User: How can a small helical binder grip a surface that mixes arginines with exposed aromatic and sulfur-containing side chains? My target is a winged helix-turn-helix domain-containing protein.

Target sequence: MSKKRTSPSPSDNIKSTSINAQNQRFVDRLRQGSIDTFSAMRELNICRPGARICDLRNAGYRINTARIVLTDEWGRTHRGVALYTLMSEPRVAA

Starting minibinder: SLNVDPEVVERVRALVEELLADESLGLSEEDKEALREILRYLDEKDYWSMFYKLLEFVEETHLKIDDEEIKEKMEEVSFAVIGEMQ

Structure prediction before any mutation:
């Protein structure tokens, strides 16, 4: 199921340099599964994913960070790469 | 062997050289060694290693730099690099 095409995220219509836009794109993607920091940069146009995870945690999102070894599309190995998994979201009605 | 825009490569080199030359930024010796490693990757034409190292460097140091013009340049170059990584 391609989740990127099912619902327009408001973040796609927000100025691309906005931290809020980056955070919304990150949340939208995390709902669909784990993502590593370099894939987040490349796929979501986020230049500092760790800072954005900090923003999301401060907003009440529970996000797990694991460290993995990643081989990229060109065969390079990257060690200690952060992998983020969304565990829970804050209550909207609260 | 990689289809990397040479203008992006030169923007990275220019940024790294500016950071190394500006003693007022207060970069640690560890930060300076990371910048030299990025230059070595550039000289070796290992652009993907350079891109990953640059993005890691920016994430670690952006908050520590007190010069807004430099910080904006770091972000602009980071987004250009991200564009090359597609």

Expert: It has to cover the nonpolar groups while leaving the charges access to water or a partner. The starting design approaches with helices 3 and 4 and the loop before helix 3. Every structure and binding effect here is computed, not measured. Each variant is compared with the baseline, the best binder up to that point.

User: Is it true that Y52K/L55W leaves binding unaffected?

Expert: No, predicted binding drops. On binder helix 3, Y52 lies against target F38, D72 and H78, and L55 meets target M41. The variant has no reliable pose, so I can only infer that trading a ring for a flexible cation, enlarging the leucine, or both, spoils the fit.

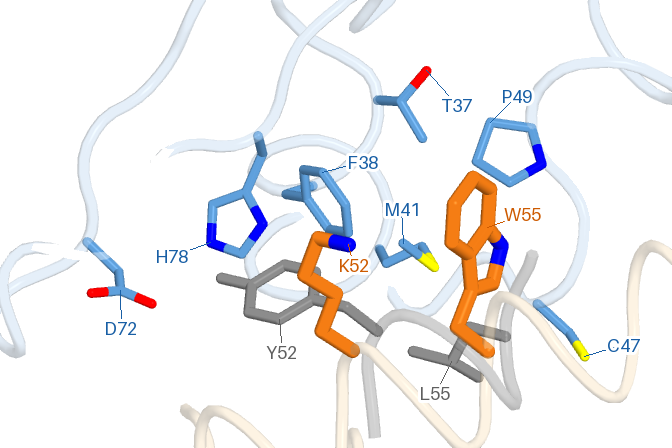
Y52K/L55W near target F38, M41, D72 and H78, with old side chains gray, new ones orange and target residues blue. Throughout, dashed lines are the polar contacts of just the one model drawn; the text follows the consensus of the predictions, so the two can differ.

User: Is S49D/L63P harmful or helpful?

Expert: Neither, the prediction suggests, so the baseline stays. On helix 3, the new D49 forms a salt bridge with target R76, which serine only grazes, and P63 brushes target R48. Meanwhile binder E75 loses its bridge to that R48, so gain and loss may cancel.

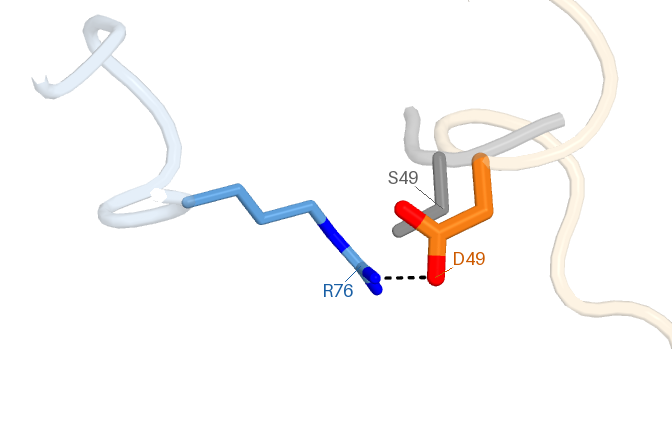
S49D beside target R76.

User: Would D46Y/M85D be a stronger or a weaker candidate?

Expert: Far weaker, by prediction, with no dependable placement. In the baseline, loop residue D46 pairs with target R76, and M85 on helix 4 rests against target R42. Tyrosine removes the pairing charge, while aspartate is short and costly to bury. Either could be responsible.

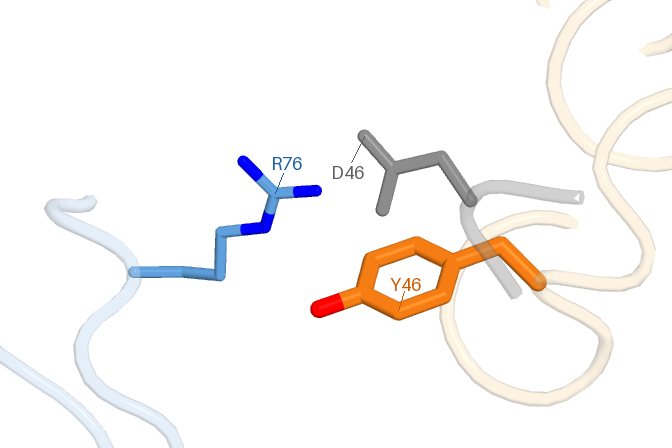
D46Y near target R76, overlaid on the baseline pose.

User: Does Y52F/E59L give the target a stronger partner?

Expert: No, a much weaker one is predicted, and its pose is uncertain. Binder E59 on helix 3 lies along target R48 and hydrogen-bonds to the backbone of target G50, a bond that leucine's side chain cannot make. Y52F removes only a hydroxyl, but its share of the loss is unknown.

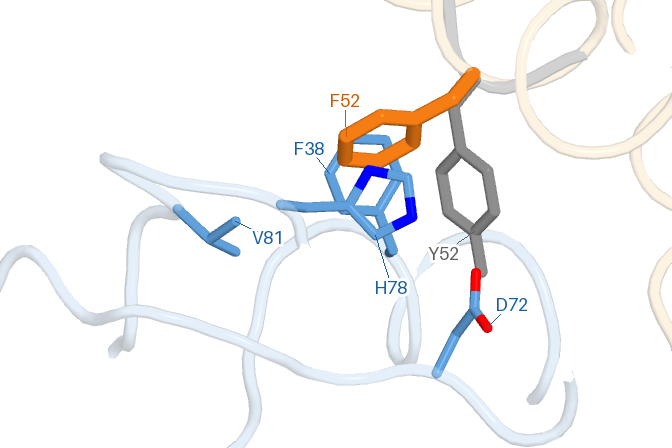
Y52F near target F38, D72 and H78, overlaid on the baseline pose.

User: Would you expect F79Y/I82W to help the binder engage?

Expert: No, I expect it to hinder engagement severely. On helix 4, F79 covers target N45 and C47, and I82 meets target M41 and C47. Both replacements are larger and add a polar group, so crowding is plausible, though there is no trustworthy pose to show it.

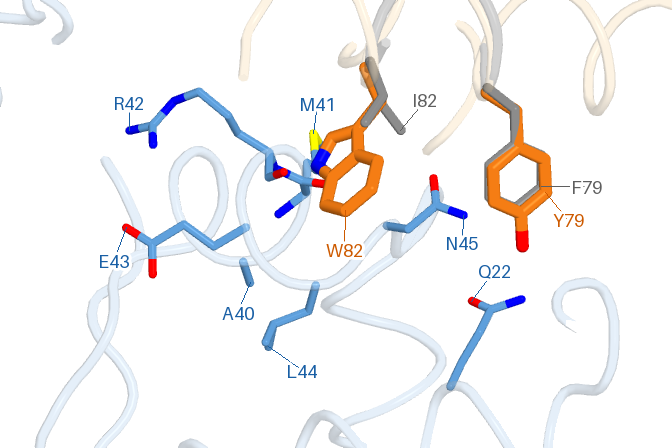
F79Y/I82W near target Q22, M41, R42 and N45, overlaid on the baseline pose.

User: Is binding unaffected by Y52L/F79L?

Expert: No, computed binding falls sharply, and no clear docking emerges. Leucine is hydrophobic too, but it probably cannot match the broad rings lying against target F38 and H78 in one case and target N45 and C47 in the other.

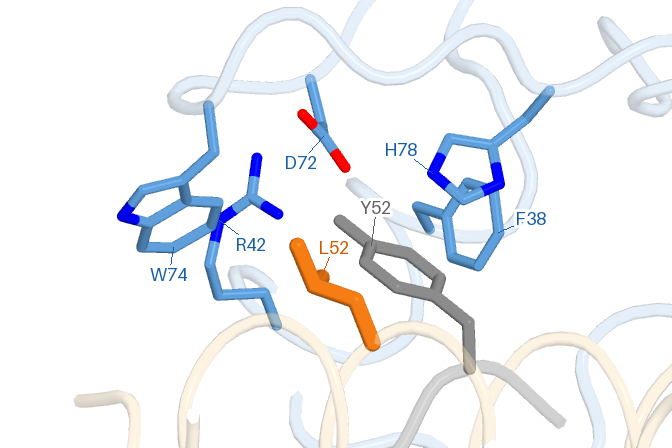
Y52L with target F38, D72 and H78.

User: Does L63P/S78A harm or help?

Expert: It helps in the prediction and becomes the baseline. Binder P63 brushes target R48, A78 on helix 4 grazes target C47 as serine does, and binder Q86 gains contact with target R42. Alanine favors helices and is easier to bury than serine. L63P brings no net gain alongside S49D, which hints at S78A, but neither mutation is isolated.

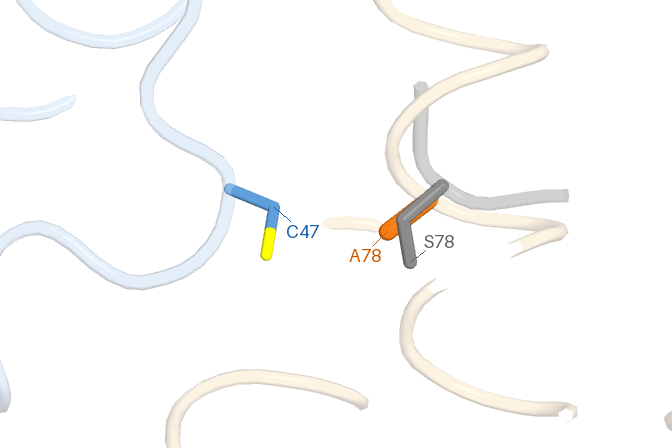
S78A beside target C47.

User: Is Y52N/E75G a stronger or a weaker candidate?

Expert: Much weaker, as modelled, with no settled pose. Asparagine lacks the ring that meets target F38 and H78. Glycine removes the side chain touching target C47 and may also loosen binder helix 4.

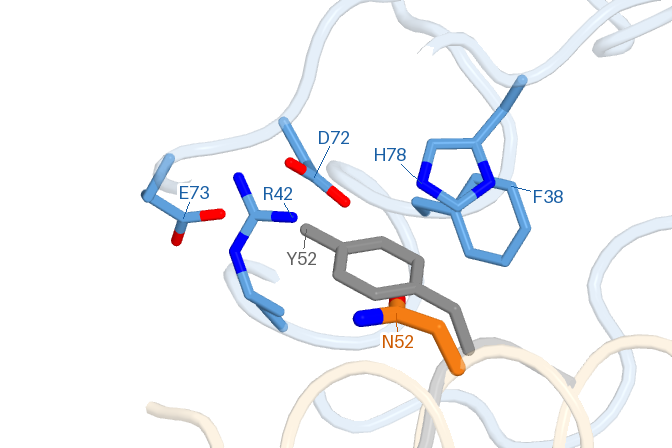
Y52N near target F38, D72 and H78, overlaid on the baseline pose.

User: Could you check whether S1H/M85T makes a stronger partner?

Expert: Yes, it is predicted to be stronger, and both mutations carry forward. H1, at the binder's N-terminus, just reaches target W74, while the shorter T85 keeps methionine's contact with target R42. Binder W48 and F51 now also pack against that arginine as Q86 stops doing so, and binder L55 reaches target C47. Threonine may leave room for helix 3 to settle closer, though histidine could contribute.

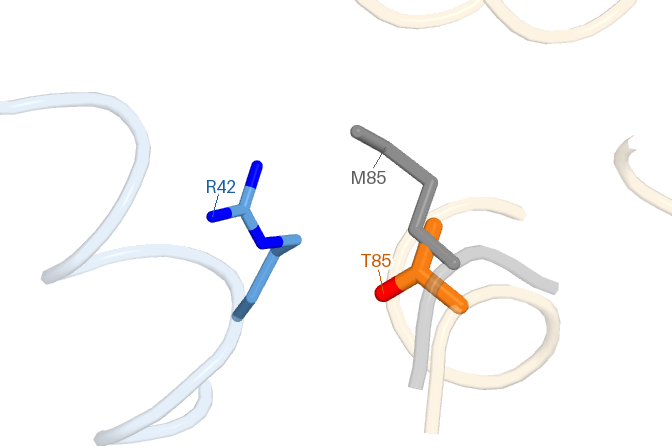
M85T beside target R42.

User: Should W48N/Q86G help engagement?

Expert: No, it is expected to hinder it greatly. W48 on helix 3 spans target R42 and W74, whereas asparagine reaches only the tryptophan. Glycine at the binder's C-terminus gives up a hydrogen bond to the target R42 backbone, and binder L55 loses target C47. An indole suits an arginine's flat cationic group, so its removal plausibly contributes.

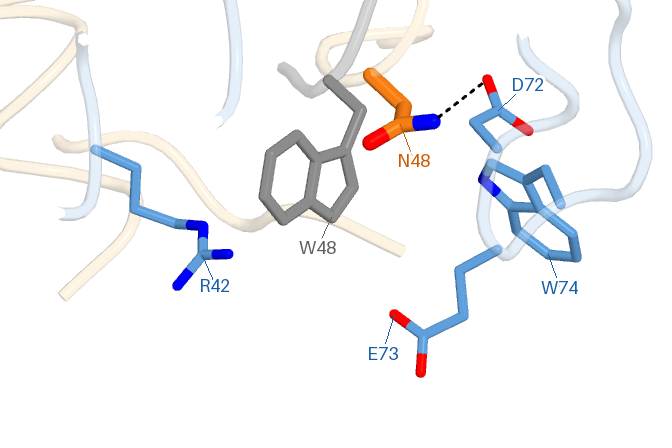
W48N with target R42 and W74.

User: Is it true that L2W/E59Q makes no difference?

Expert: No, predicted binding drops steeply, and the complex cannot be placed reliably. Loop residue L2 has no steady contact, but E59 lies against target R48 and P49 and bonds to the target G50 backbone. Glutamine keeps the size without the charge, suggesting that the carboxylate matters, although the added tryptophan cannot be excluded.

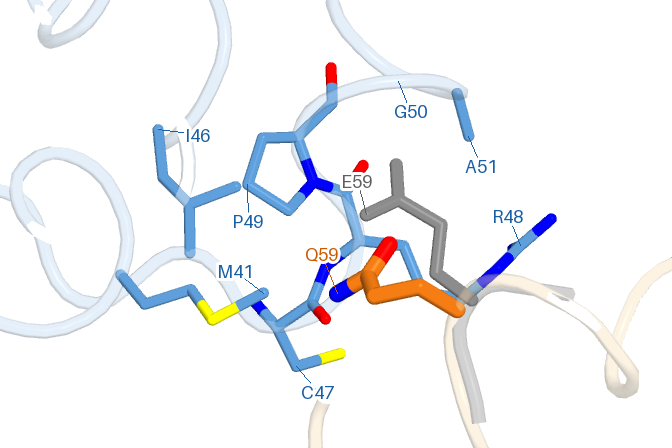
E59Q near target R48, P49, G50 and A51, overlaid on the baseline pose.

User: Is H1S/Y52L harmful or helpful?

Expert: Very harmful, according to the prediction. S1 still grazes target W74, and L52 keeps target F38 and H78 but loses D72. Binder W48 and F51 also leave target R42, and binder L55 leaves target C47. Either mutation might shift how helix 3 sits.

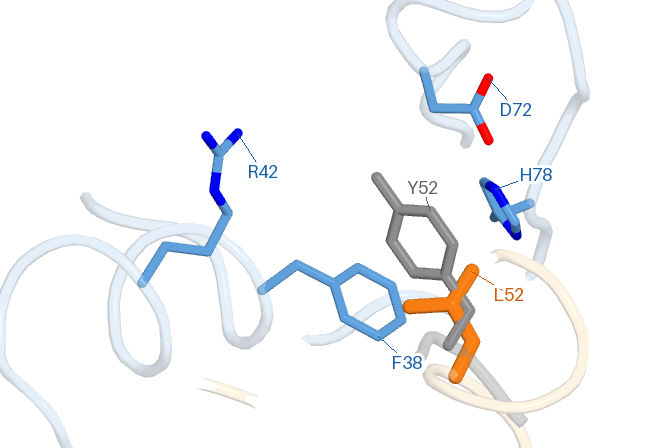
Y52L with target F38, R42, D72 and H78.

User: Would H62F/T85M be stronger or weaker?

Expert: Far weaker, it seems from the model. On helix 3, F62 still lies against target R48 but cannot make histidine's hydrogen bond to it. M85 still meets target R42, yet binder W48 and F51 lose that arginine and binder L55 loses target C47. This fits a preference for threonine at 85 without proving it.

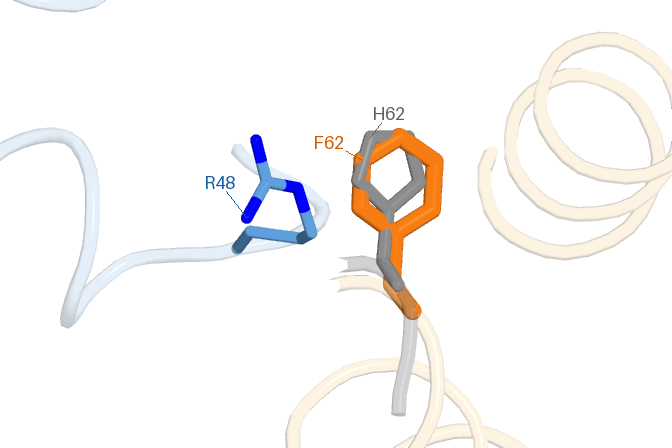
H62F beside target R48.

User: Does E75F/F79N give a stronger partner than the baseline?

Expert: No, the prediction is a far weaker one, with no credible pose. E75 forms a salt bridge with target R48, and F79 covers target T17, N45, I46 and C47. Helix 4 thus loses both a complementary charge and a broad packing surface, and a ring at 75 apparently cannot compensate.

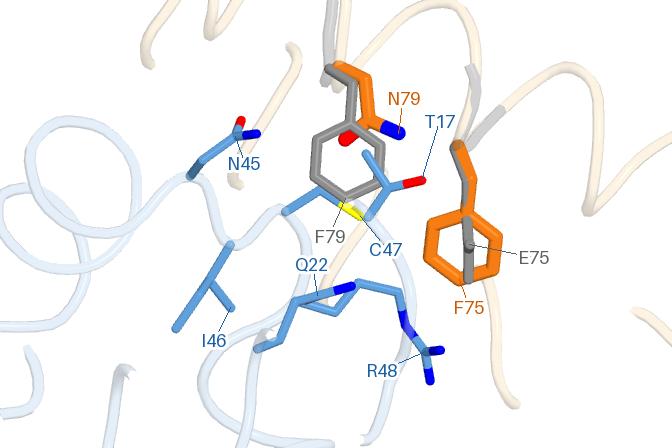
E75F/F79N near target T17, N45, I46, C47 and R48, overlaid on the baseline pose.

User: Would you expect E56M/H62Q to help?

Expert: No, modelled engagement weakens. On helix 3, M56 packs more fully against target F38 than glutamate does, Q62 keeps the hydrogen bond to target R48, and P63 settles against that arginine. However, binder E75 loses its salt bridge and T85 its packing on target R42, which may outweigh the gains.

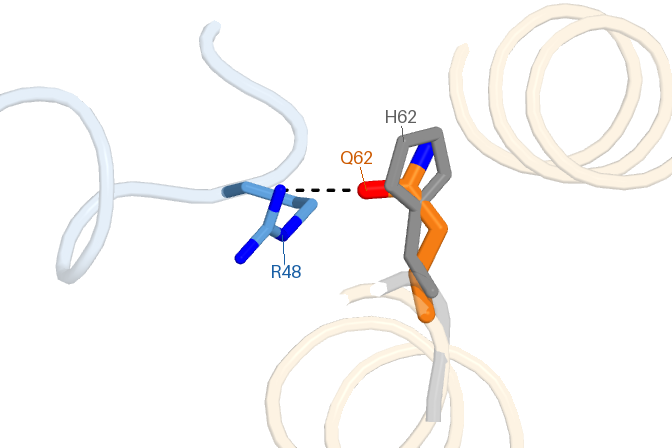
H62Q beside target R48.

User: Is it true that L55M leaves binding unaffected?

Expert: No, predicted binding rises, and this becomes the baseline. Leucine touches target M41 and C47, while methionine packs only against M41, so the contacts do not explain the gain. A flexible, unbranched chain may simply fit this part of helix 3's face with less strain.

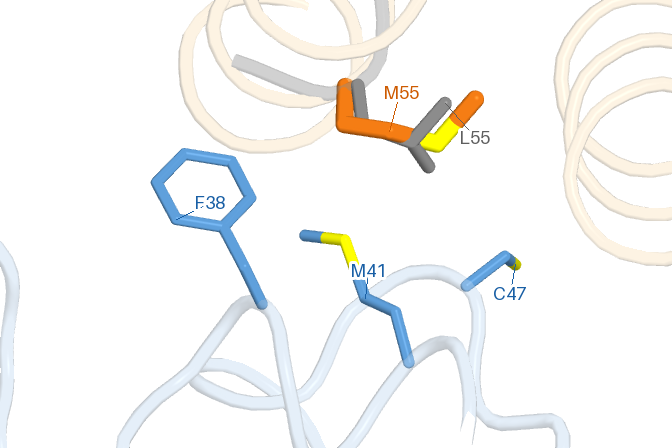
L55M with target F38, M41 and C47.

User: Is F79N alone harmful or helpful?

Expert: Harmful, as computed. Phenylalanine reaches target T17, Q22, N45, I46 and C47, while asparagine retains only C47. Binder A78 gains packing on that cysteine, but this apparently cannot replace a ring spread over a largely loop-built surface.

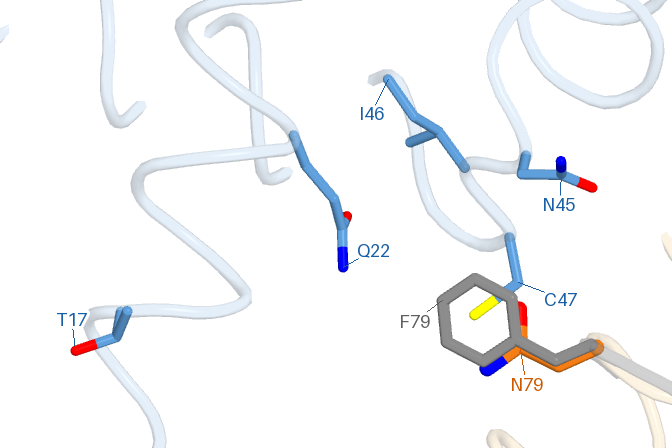
F79N with target T17, Q22, N45, I46 and C47.

User: Would Y52Q be a stronger or a weaker candidate?

Expert: Far weaker, by prediction. Glutamine still meets target F38 and H78 and even adds a hydrogen bond to the histidine. Yet binder E59 loses target P49, E75 loses its bridge to target R48, and T85 loses its backbone hydrogen bond to target R42. I infer that the tyrosine helps seat both helices.

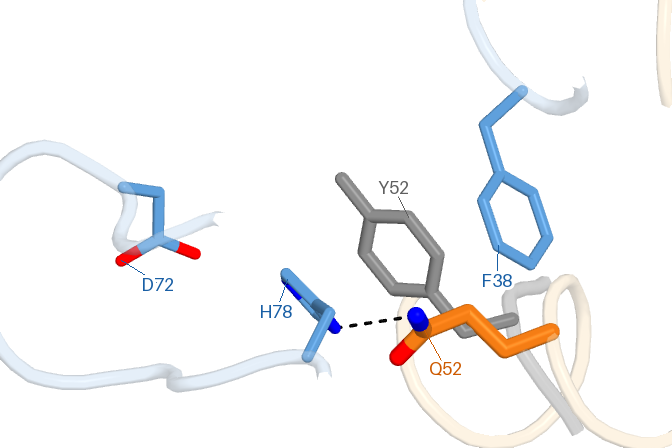
Y52Q with target F38, D72 and H78.

User: Which design is best overall?

Expert: The one carrying S1H/L55M/L63P/S78A/M85T. It is predicted to bind far better than the start, with a confidently modelled interface.

Its sequence: HLNVDPEVVERVRALVEELLADESLGLSEEDKEALREILRYLDEKDYWSMFYKLMEFVEETHPKIDDEEIKEKMEEVAFAVIGETQ

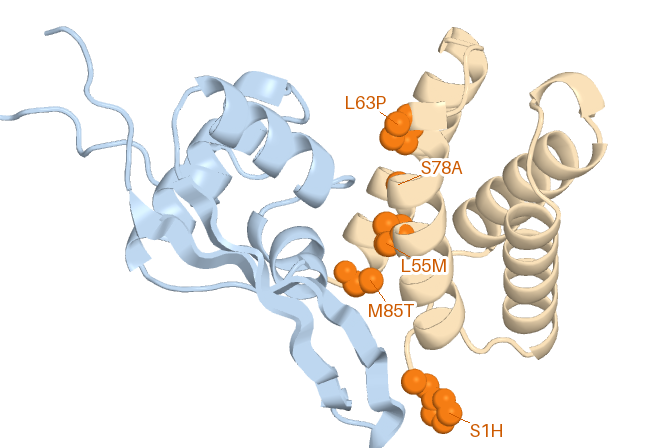
The final complex, with the target pale blue, the binder pale orange and side chains that differ from the start as orange spheres.

User: What does this target want from a binder?

Expert: The predictions favor aromatic anchors around a flexible nonpolar center. Single mutations support binder tyrosine 52 against target F38 and H78, phenylalanine 79 across target N45 to C47, and methionine 55 against target M41. Paired mutations suggest, less firmly, tryptophan 48 and threonine 85 around target R42, with isoleucine 82 and alanine 78 near target C47.

Around these, they favor acids: binder D46 for target R76, E75 for target R48, and E59 for the backbone of target G50 and A51, with binder H62 alongside target R48. This evidence also comes from paired mutations. The predictions argue against shrinking the anchors, neutralizing those acids or enlarging 79 and 82 together, and a new contact seems to offer little when it costs established ones elsewhere.